Mutating a nanobody against a bacterial globin

The target was a globin domain-containing protein from Roseobacteraceae, possibly a single domain of it.

Target sequence: MPSSHQIVAVRRSFLLASSRDDALVANFYGLLFSENPGLRAIFPQDMRGQHSKLKDMLQTALTSLHTPRALIAPLKALGARHQGYGARPEHYPVVASTLIATLREATGPLWTEETEDAWSAVLGFVAEHMIAGAKEAAAAA

Starting nanobody, numbered sequentially like the target: DVQLQASGGGSVQAGGSLRLSCVASQNVFSPGFSGWYRQVPGSQRERVALIIQEYASYAGSVEGRFTISRDNAKNSIYLQMNNLKPEDSAVYYCRATTETSYWGQGTQVTVSS

A model of the two together, with the target as the first chain:
Amino acid sequence: MPSSHQIVAVRRSFLLASSRDDALVANFYGLLFSENPGLRAIFPQDMRGQHSKLKDMLQTALTSLHTPRALIAPLKALGARHQGYGARPEHYPVVASTLIATLREATGPLWTEETEDAWSAVLGFVAEHMIAGAKEAAAAA
Amino acid sequence: DVQLQASGGGSVQAGGSLRLSCVASQNVFSPGFSGWYRQVPGSQRERVALIIQEYASYAGSVEGRFTISRDNAKNSIYLQMNNLKPEDSAVYYCRATTETSYWGQGTQVTVSS
């Protein structure tokens, strides 16, 4: 479970990054594909839907972070939905590290080790429950 | 309080191998991300490898040469480093992320030409 201090740090840094970079999500996907060209093939040619999905996921997480336990069921459902499209949980570590790098770039000198630790904890919580959801869906099939 | 002990560093010639170990005093590697980072003096720490459950990712500069692994029974993570290059020289830190980040004390890796 992320701590209260980690939740505050994530919310503050996301607001800062969003205010400094209107293209935050586009920059994320640009970095992801430039460093991991093999991932491009599993994403659609028109990325606007994917930008909306990431934005919606981040907004949902930020809205519900004050009660992290309330996120468990939605995160499991999100992980389960990706099961049928060939998406693999091995992508979650690289997505997390790329998102952190994108946020670090957007906030510049204001990025701290505490902020990075907080994002790592929150993204670890997200990934853990998405993996659990995907595994539960596979077992039921 | 949680203690992370990193070990296995040392000096090797280019092309050599080292295996880093990180032992935790409590079970902190099971939930969330765990990983290895490295730092050269004057630079920020950089991610080398992350692991969550059995899934791992690597920095591009080490992919294919380094392997992270986890042994939950021993409260440990490892980094197998093969085909070492002089640019891999750094202090290597293990990390576990739970309600806070726990960092090992670091272990020096020095790769000579």

All complexes were modeled by computer, so the structures and binding outcomes are predictions rather than measurements.

The first variant was P31→T + F33→Y + S57→N. In the nanobody's CDR1, P31 grazed target E128 and F33 lay against target P93, A96, L123, G124 and A127, while S57 in CDR2 rested on target P93 and V94. The predicted effect was strongly negative, so the starting design remained the template, the best design so far. T31 packed on E128 and N57 hydrogen-bonded to target S97, but Y33 shifted toward target I100 and S120, and neither Y33 nor N57 reached P93. Losing that nonpolar packing may have outweighed the gains.

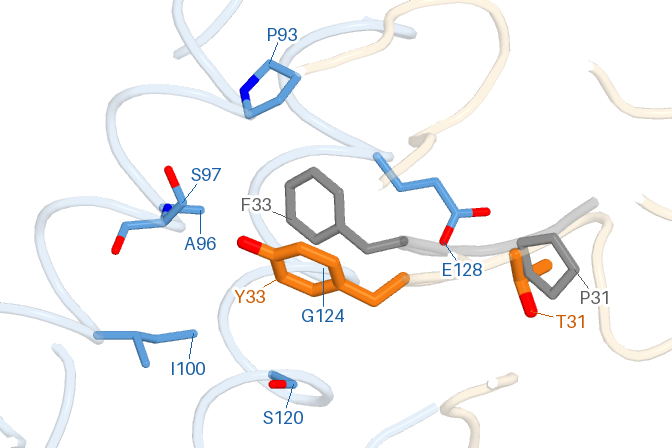
F33→Y and P31→T near target P93, I100, S120 and E128, with old side chains gray, new ones orange and target residues blue. Here and below, any dashes link polar atoms that lie close in one sampled model; only those that persist from model to model count as bonds in the text.

S57→A, on its own, removed the hydroxyl from the serine resting on target P93 and V94. This variant was predicted to bind more tightly and became the template. A57 kept the same partners, although binder R95 lost a hydrogen bond to target S120. A methyl group probably suits proline and valine better than a hydroxyl, which is costly to bury without a partner.

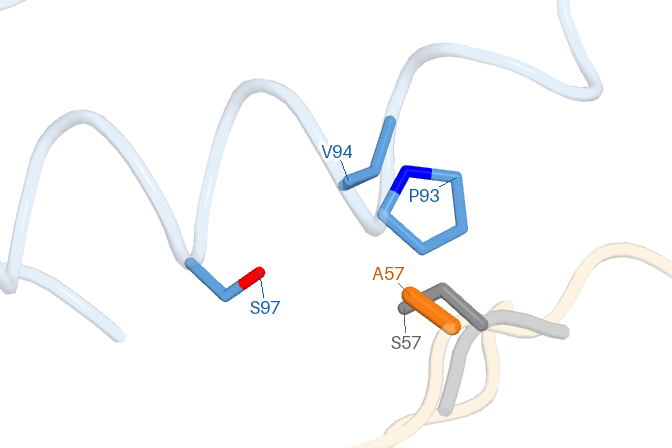
S57→A beside target P93, V94 and S97.

Next came F33→Y + Q53→E + Y55→H + E99→N. Besides F33, this altered CDR2 residues Q53, which touched target I131 and hydrogen-bonded to K135, and Y55, which spanned target P89, E90, P93 and I131. In CDR3, E99 made a backbone hydrogen bond to target Q6. The variant ranked far lower. It had no reliable modeled pose, so contacts could not explain the result.

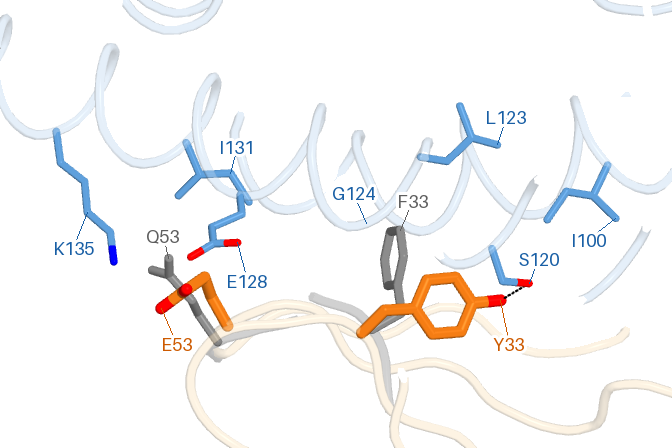
F33→Y and Q53→E with target L123, G124, E128, I131 and K135.

P31→I + F33→M + Y55→N + T97→I changed the light contact with target E128, both aromatic residues around target P93, and a CDR3 threonine lying on target S120 and A121. It was expected to reduce affinity sharply. I31 and I97 kept their predecessors' partners, and M33 settled on S120 and G124. N55 hydrogen-bonded to the backbone of target E90 but no longer reached I131, and binder I52 also lost I131. Uncovering this hydrophobic target residue was a plausible cost.

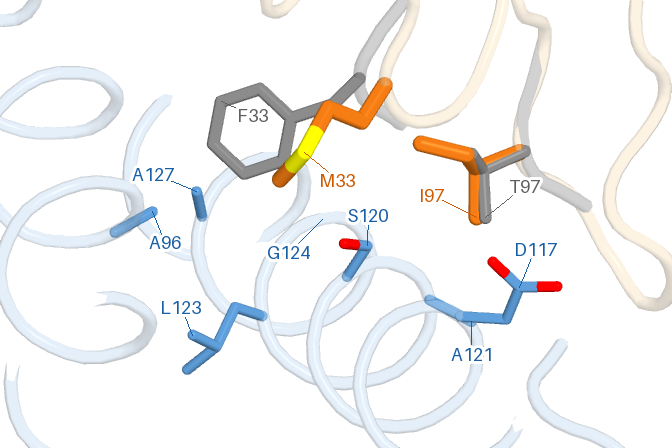
F33→M and T97→I with target A96, S120, A121, L123 and G124.

I52→L swapped one isomer for another in CDR2, where isoleucine touched target P93, A127, E128 and I131. The variant was predicted to bind much more weakly. L52 held only A127 and E128, binder F33 lost A127, and binder E54 lost its salt bridge to target K135. Leucine branches one carbon farther from the backbone, which suggests that shape mattered here as well as hydrophobicity.

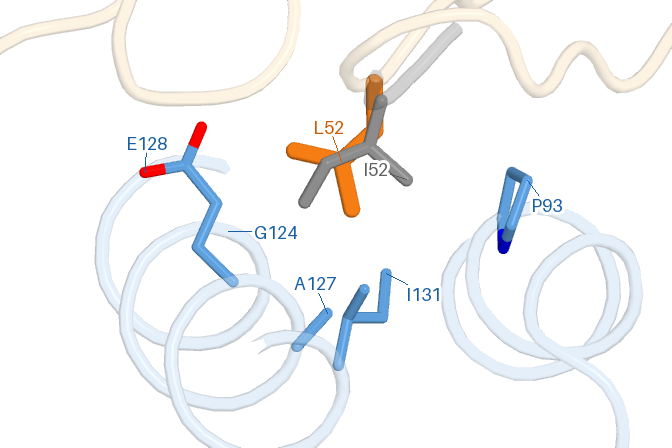
I52→L among target P93, A127, E128 and I131.

In G32→S + L50→Q + Y55→L + E99→W, the original G32 sat at the edge of target G124 and E128, and L50 brushed target P93 and S97. Y55 covered the patch around target P93, and E99 bonded to target Q6. The predicted effect was again very negative. No dependable pose emerged, leaving the cause unresolved.

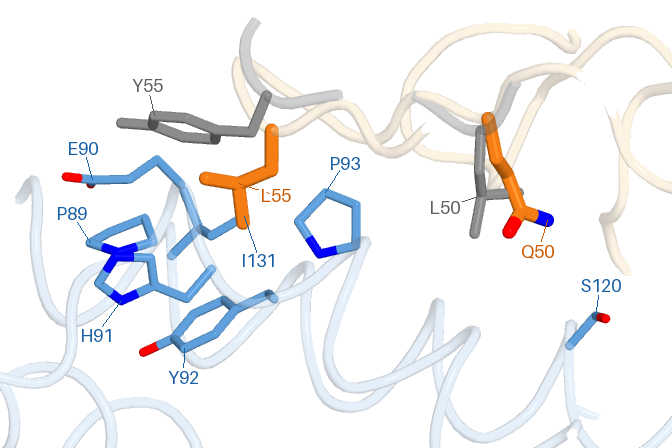
Y55→L and L50→Q, overlaid on the template's pose, near target P89, E90, P93 and I131.

L50→R + I52→T + T100→A + S101→N replaced the two aliphatic CDR2 residues near target P93, along with binder T100, which skimmed target Q6, and S101, which hydrogen-bonded to target D117. This combination ranked far below the template. Its placement was too uncertain to interpret, though charged and polar groups might fit poorly against such a nonpolar patch.

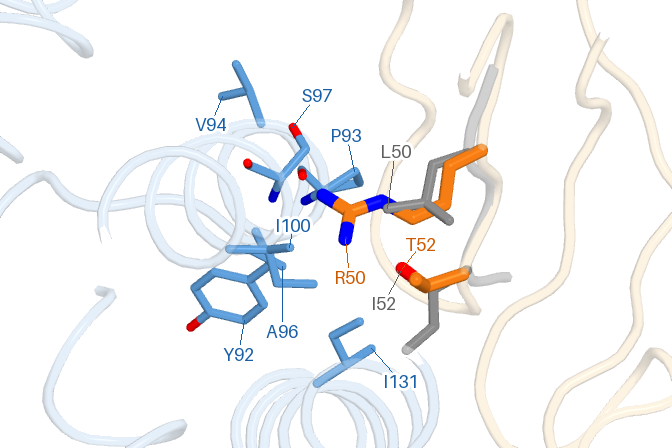
I52→T and L50→R, overlaid on the template's pose, near target P93, A96, S97 and I131.

The following variant was L50→Y + Y55→E + R95→S + T97→N. L50 and Y55 had bordered target P93, R95 had formed a salt bridge with target D117, and T97 had rested on target S120 and A121. A large reduction in affinity was expected. Y50 gained packing on target S97 and I100 and a hydrogen bond to S120, and N97 kept its partners. However, S95 made no lasting contact and E55 sat near target E90. Trading a salt bridge for a pair of neighboring negative charges probably hurt.

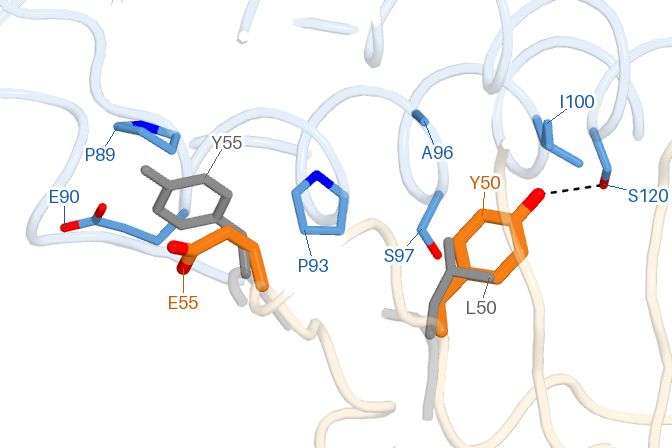
Y55→E and L50→Y with target E90, P93, S97, I100 and S120.

L50→V shortened the leucine that lightly touched target P93 and S97. The variant ranked lower. V50 brushed the same residues, but binder F33 moved toward target S120 and away from P93, L123 and A127. L50 may therefore have mattered by supporting a neighbor.

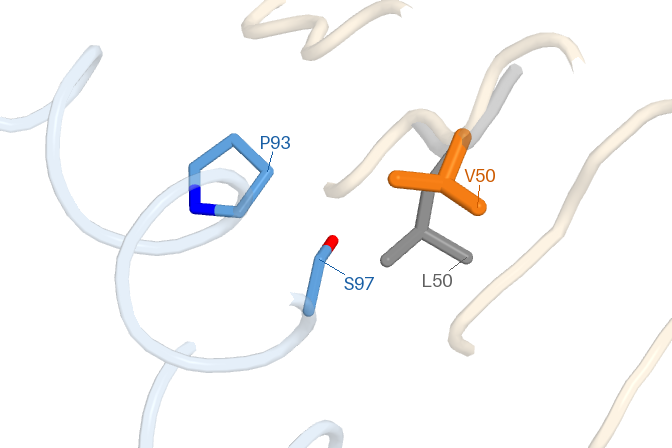
L50→V beside target P93 and S97.

P31→S + F33→M + T98→S altered the proline near target E128, the phenylalanine between target P93 and A127, and a CDR3 threonine whose backbone bonded to target Q6. The set was expected to enhance affinity, and it became the template. S31 and S98 preserved the earlier contacts, while M33 lay on target S120 and G124. Binder L50 packed on target S97, and framework residues Y37 and Q44 hydrogen-bonded to target E116 and R104, respectively, although Q53 lost its bond to K135. Flexible methionine may have let the framework settle closer, but its contribution was not isolated, and it had also appeared in a much lower-ranking variant.

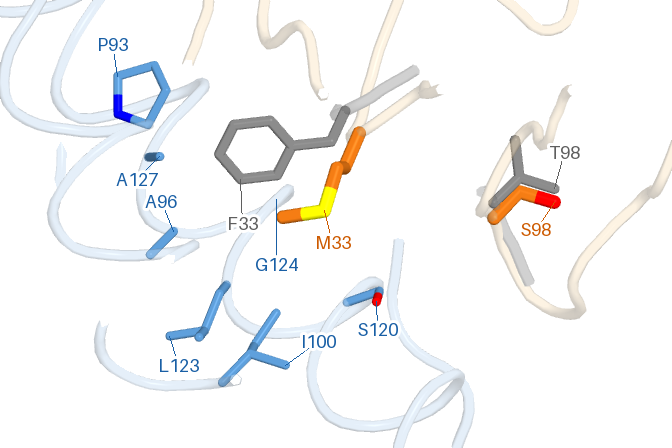
F33→M and T98→S, with target P93, A96, S120, L123 and G124 drawn.

S31→I + E54→A + T97→A changed a residue grazing target E128, the salt-bridge partner of target K135, and the threonine on target S120 and A121. Weaker binding was predicted. I31 still only grazed E128, A54 had no stable partner, and A97 reached S120 alone. The missing charge pair and reduced packing were both likely costs, despite small gains elsewhere.

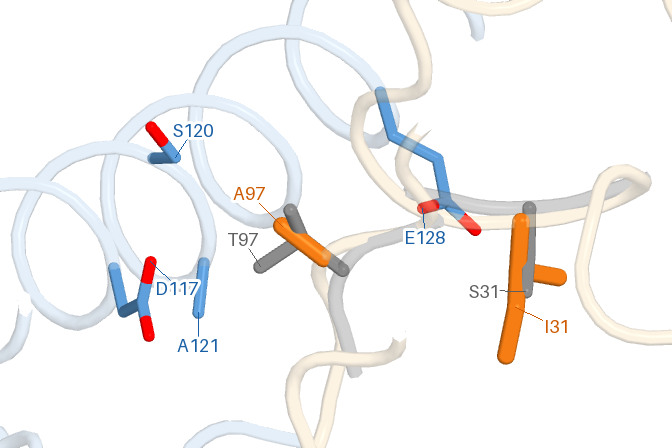
T97→A and S31→I near target S120, A121 and E128.

M33→V put a short, branched side chain in place of the methionine on target S120 and G124. The predicted effect was negative. V33 touched only G124, and binder R95 lost a hydrogen bond to S120. Valine was probably too short to cover this stretch of helix.

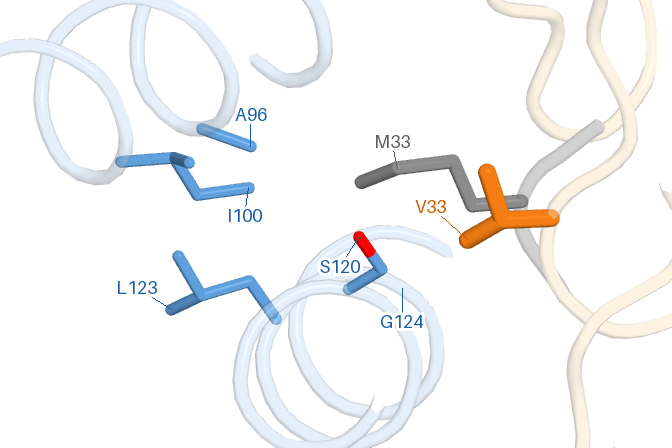
M33→V facing target S120, L123 and G124.

S98→I enlarged the serine whose backbone hydrogen-bonded to target Q6. This variant ranked below the template. I98 made only glancing contact with target M1, Q6 and A121, and both the Q6 bond and the bond from binder Y37 to target E116 disappeared. Even a backbone interaction can depend on the side chain, here perhaps because added bulk displaced the loop.

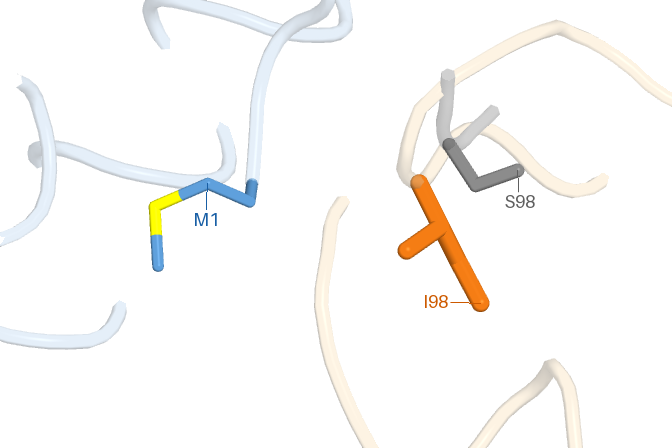
S98→I near target M1.

In S31→V + A57→W + E99→M, the outgoing residues lay near target E128, on target P93 and V94, and backbone-bonded to target Q6, respectively. Much weaker binding was predicted. V31 packed on E128, W57 extended to target S97, and M99 touched target M1 instead of bonding to Q6. Meanwhile, binder M33 lost G124, Y37 lost its bond to E116, and R47 approached the similarly charged target R104. The tryptophan may have wedged the surfaces out of alignment.

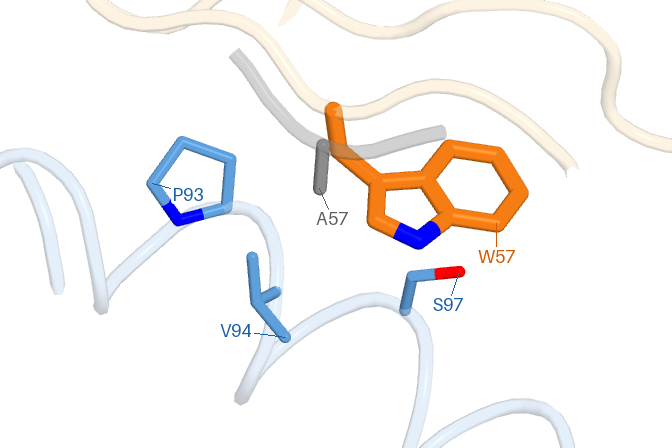
A57→W against target P93, V94 and S97.

L50→N + I52→R + Y55→I + A56→R was confined to CDR2. L50, I52 and Y55 all packed on target P93, and A56 lightly touched target E90, P93 and V94. The variant ranked far lower and could not be placed with confidence. Two arginines might have crowded this patch, but there were no trustworthy contacts to check.

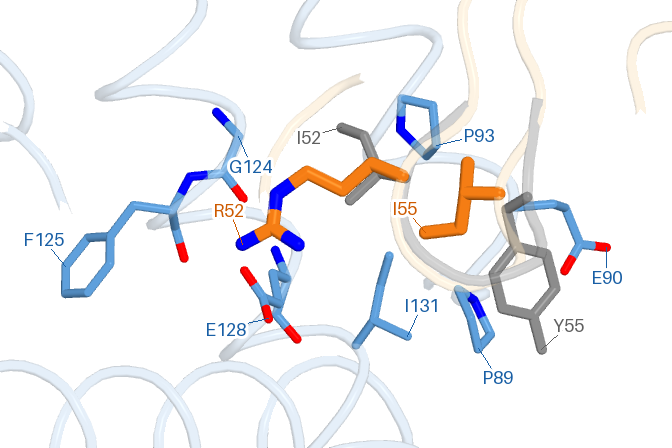
Y55→I and I52→R, overlaid on the template's pose, near target P89, P93, E128 and I131.

Y55→F + A57→S + S98→I + E99→R changed two residues packed on target P93 and two whose backbones bonded to target Q6. It was expected to reduce affinity greatly. F55 kept tyrosine's partners and added target K135, S57 stayed on P93 and V94, and R99 retained its Q6 bond, whereas I98 did not. Serine at 57 and isoleucine at 98 had each been disfavored in single comparisons, so the drop could not be pinned on F55 or R99.

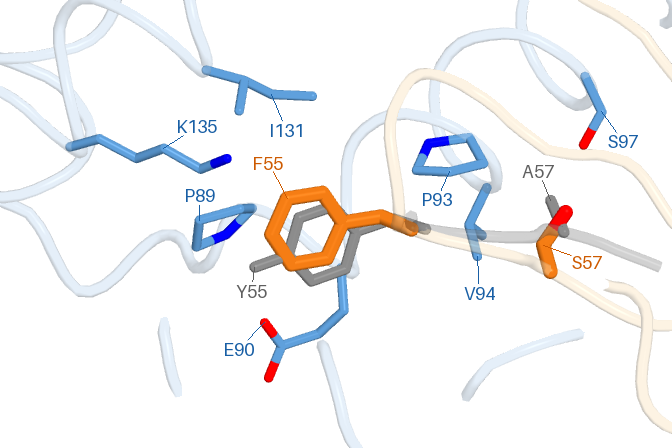
Y55→F and A57→S with target P89, E90, P93, V94, I131 and K135.

In I52→V + A56→G + Y58→S + T97→V, the template's I52 touched target P93, A127 and E128, A56 skimmed target E90, P93 and V94, Y58 had no steady partner, and T97 lay on target S120 and A121. The predicted effect was positive, and this became the template. V52 gave up P93 but reached target I131, G56 and S58 made only faint contacts, and V97 kept threonine's partners. Binder M33, Y37 and E99 gained packing on target L123, E116 and S3, respectively. Valine keeps isoleucine's early branching and mimics threonine without the hydroxyl, so a snugger, less polar fit was plausible, though no mutation could be credited alone.

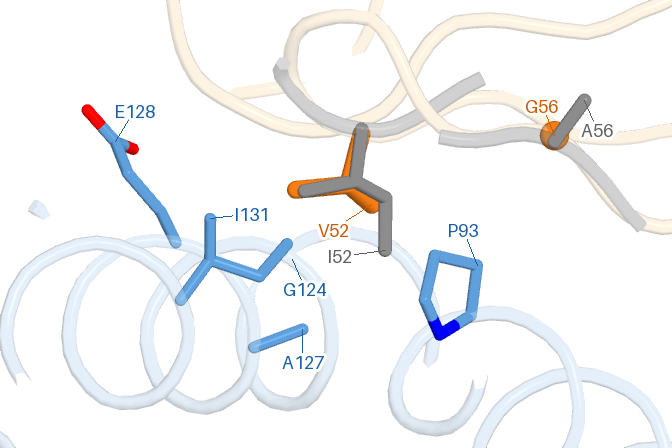
I52→V and A56→G near target P93, A127, E128 and I131.

S31→G + M33→F + V52→I + A57→S trimmed the serine near target E128 and restored three starting residues. M33 had covered target S120, L123 and G124, V52 had touched A127, E128 and I131, and A57 had rested on P93 and V94. The variant was predicted to bind more weakly. G31 and S57 kept the same partners, but F33 traded L123 for target I100, I52 exchanged E128 and I131 for P93, and binder Y37 lost target E116. The larger side chains may have held the framework away, and the serine probably added its earlier penalty.

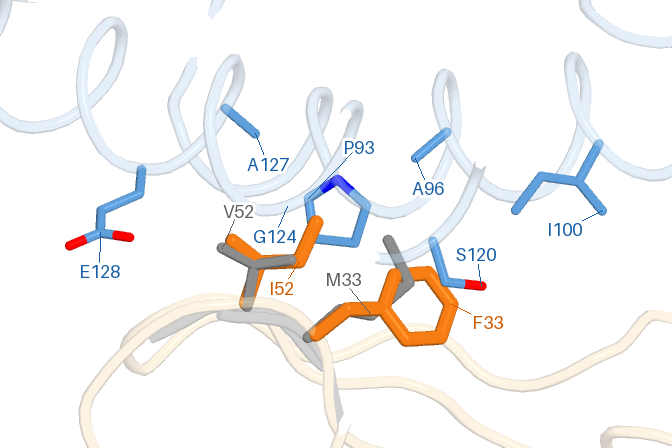
V52→I and M33→F with target P93, I100, S120, G124, A127 and E128.

The best design overall carried P31→S + F33→M + I52→V + A56→G + S57→A + Y58→S + T97→V + T98→S. It ranked far higher than the starting nanobody and had a confidently modeled interface.

Final sequence: DVQLQASGGGSVQAGGSLRLSCVASQNVFSSGMSGWYRQVPGSQRERVALIVQEYGASAGSVEGRFTISRDNAKNSIYLQMNNLKPEDSAVYYCRAVSETSYWGQGTQVTVSS

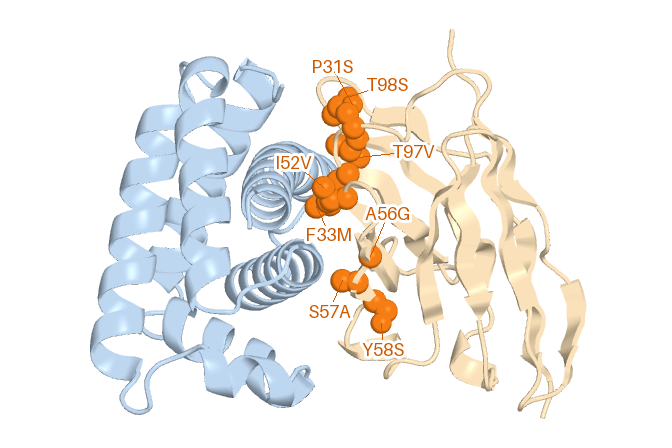
The final complex, with the target pale blue, the nanobody pale orange and the mutated side chains as orange spheres.

For this target, the predictions favored modest, well-shaped nonpolar side chains on the exposed helices. In the binder, that meant leucine at 50 and alanine at 57 near target P93, valine or isoleucine at 52 facing A127, flexible methionine at 33 along S120, L123 and G124, and valine at 97 on S120 and A121. Y55 provided broad aromatic cover from target P89 to I131, and every variant replacing it ranked far lower, though always alongside other mutations.

Around this core, the favored design paired binder E54 with target K135, R95 and S101 with D117, and framework Y37 and R47 with E116, while a small residue at 98 preserved a backbone bond to Q6. The clearest things to avoid, according to single mutations, were leucine at 52, valine at 33 or 50, serine at 57 and isoleucine at 98. Combined mutations argued more tentatively against bulk at 57, polar or charged residues at 50 and 52, a negative charge beside target E90, and removing the salt bridges to D117 and K135.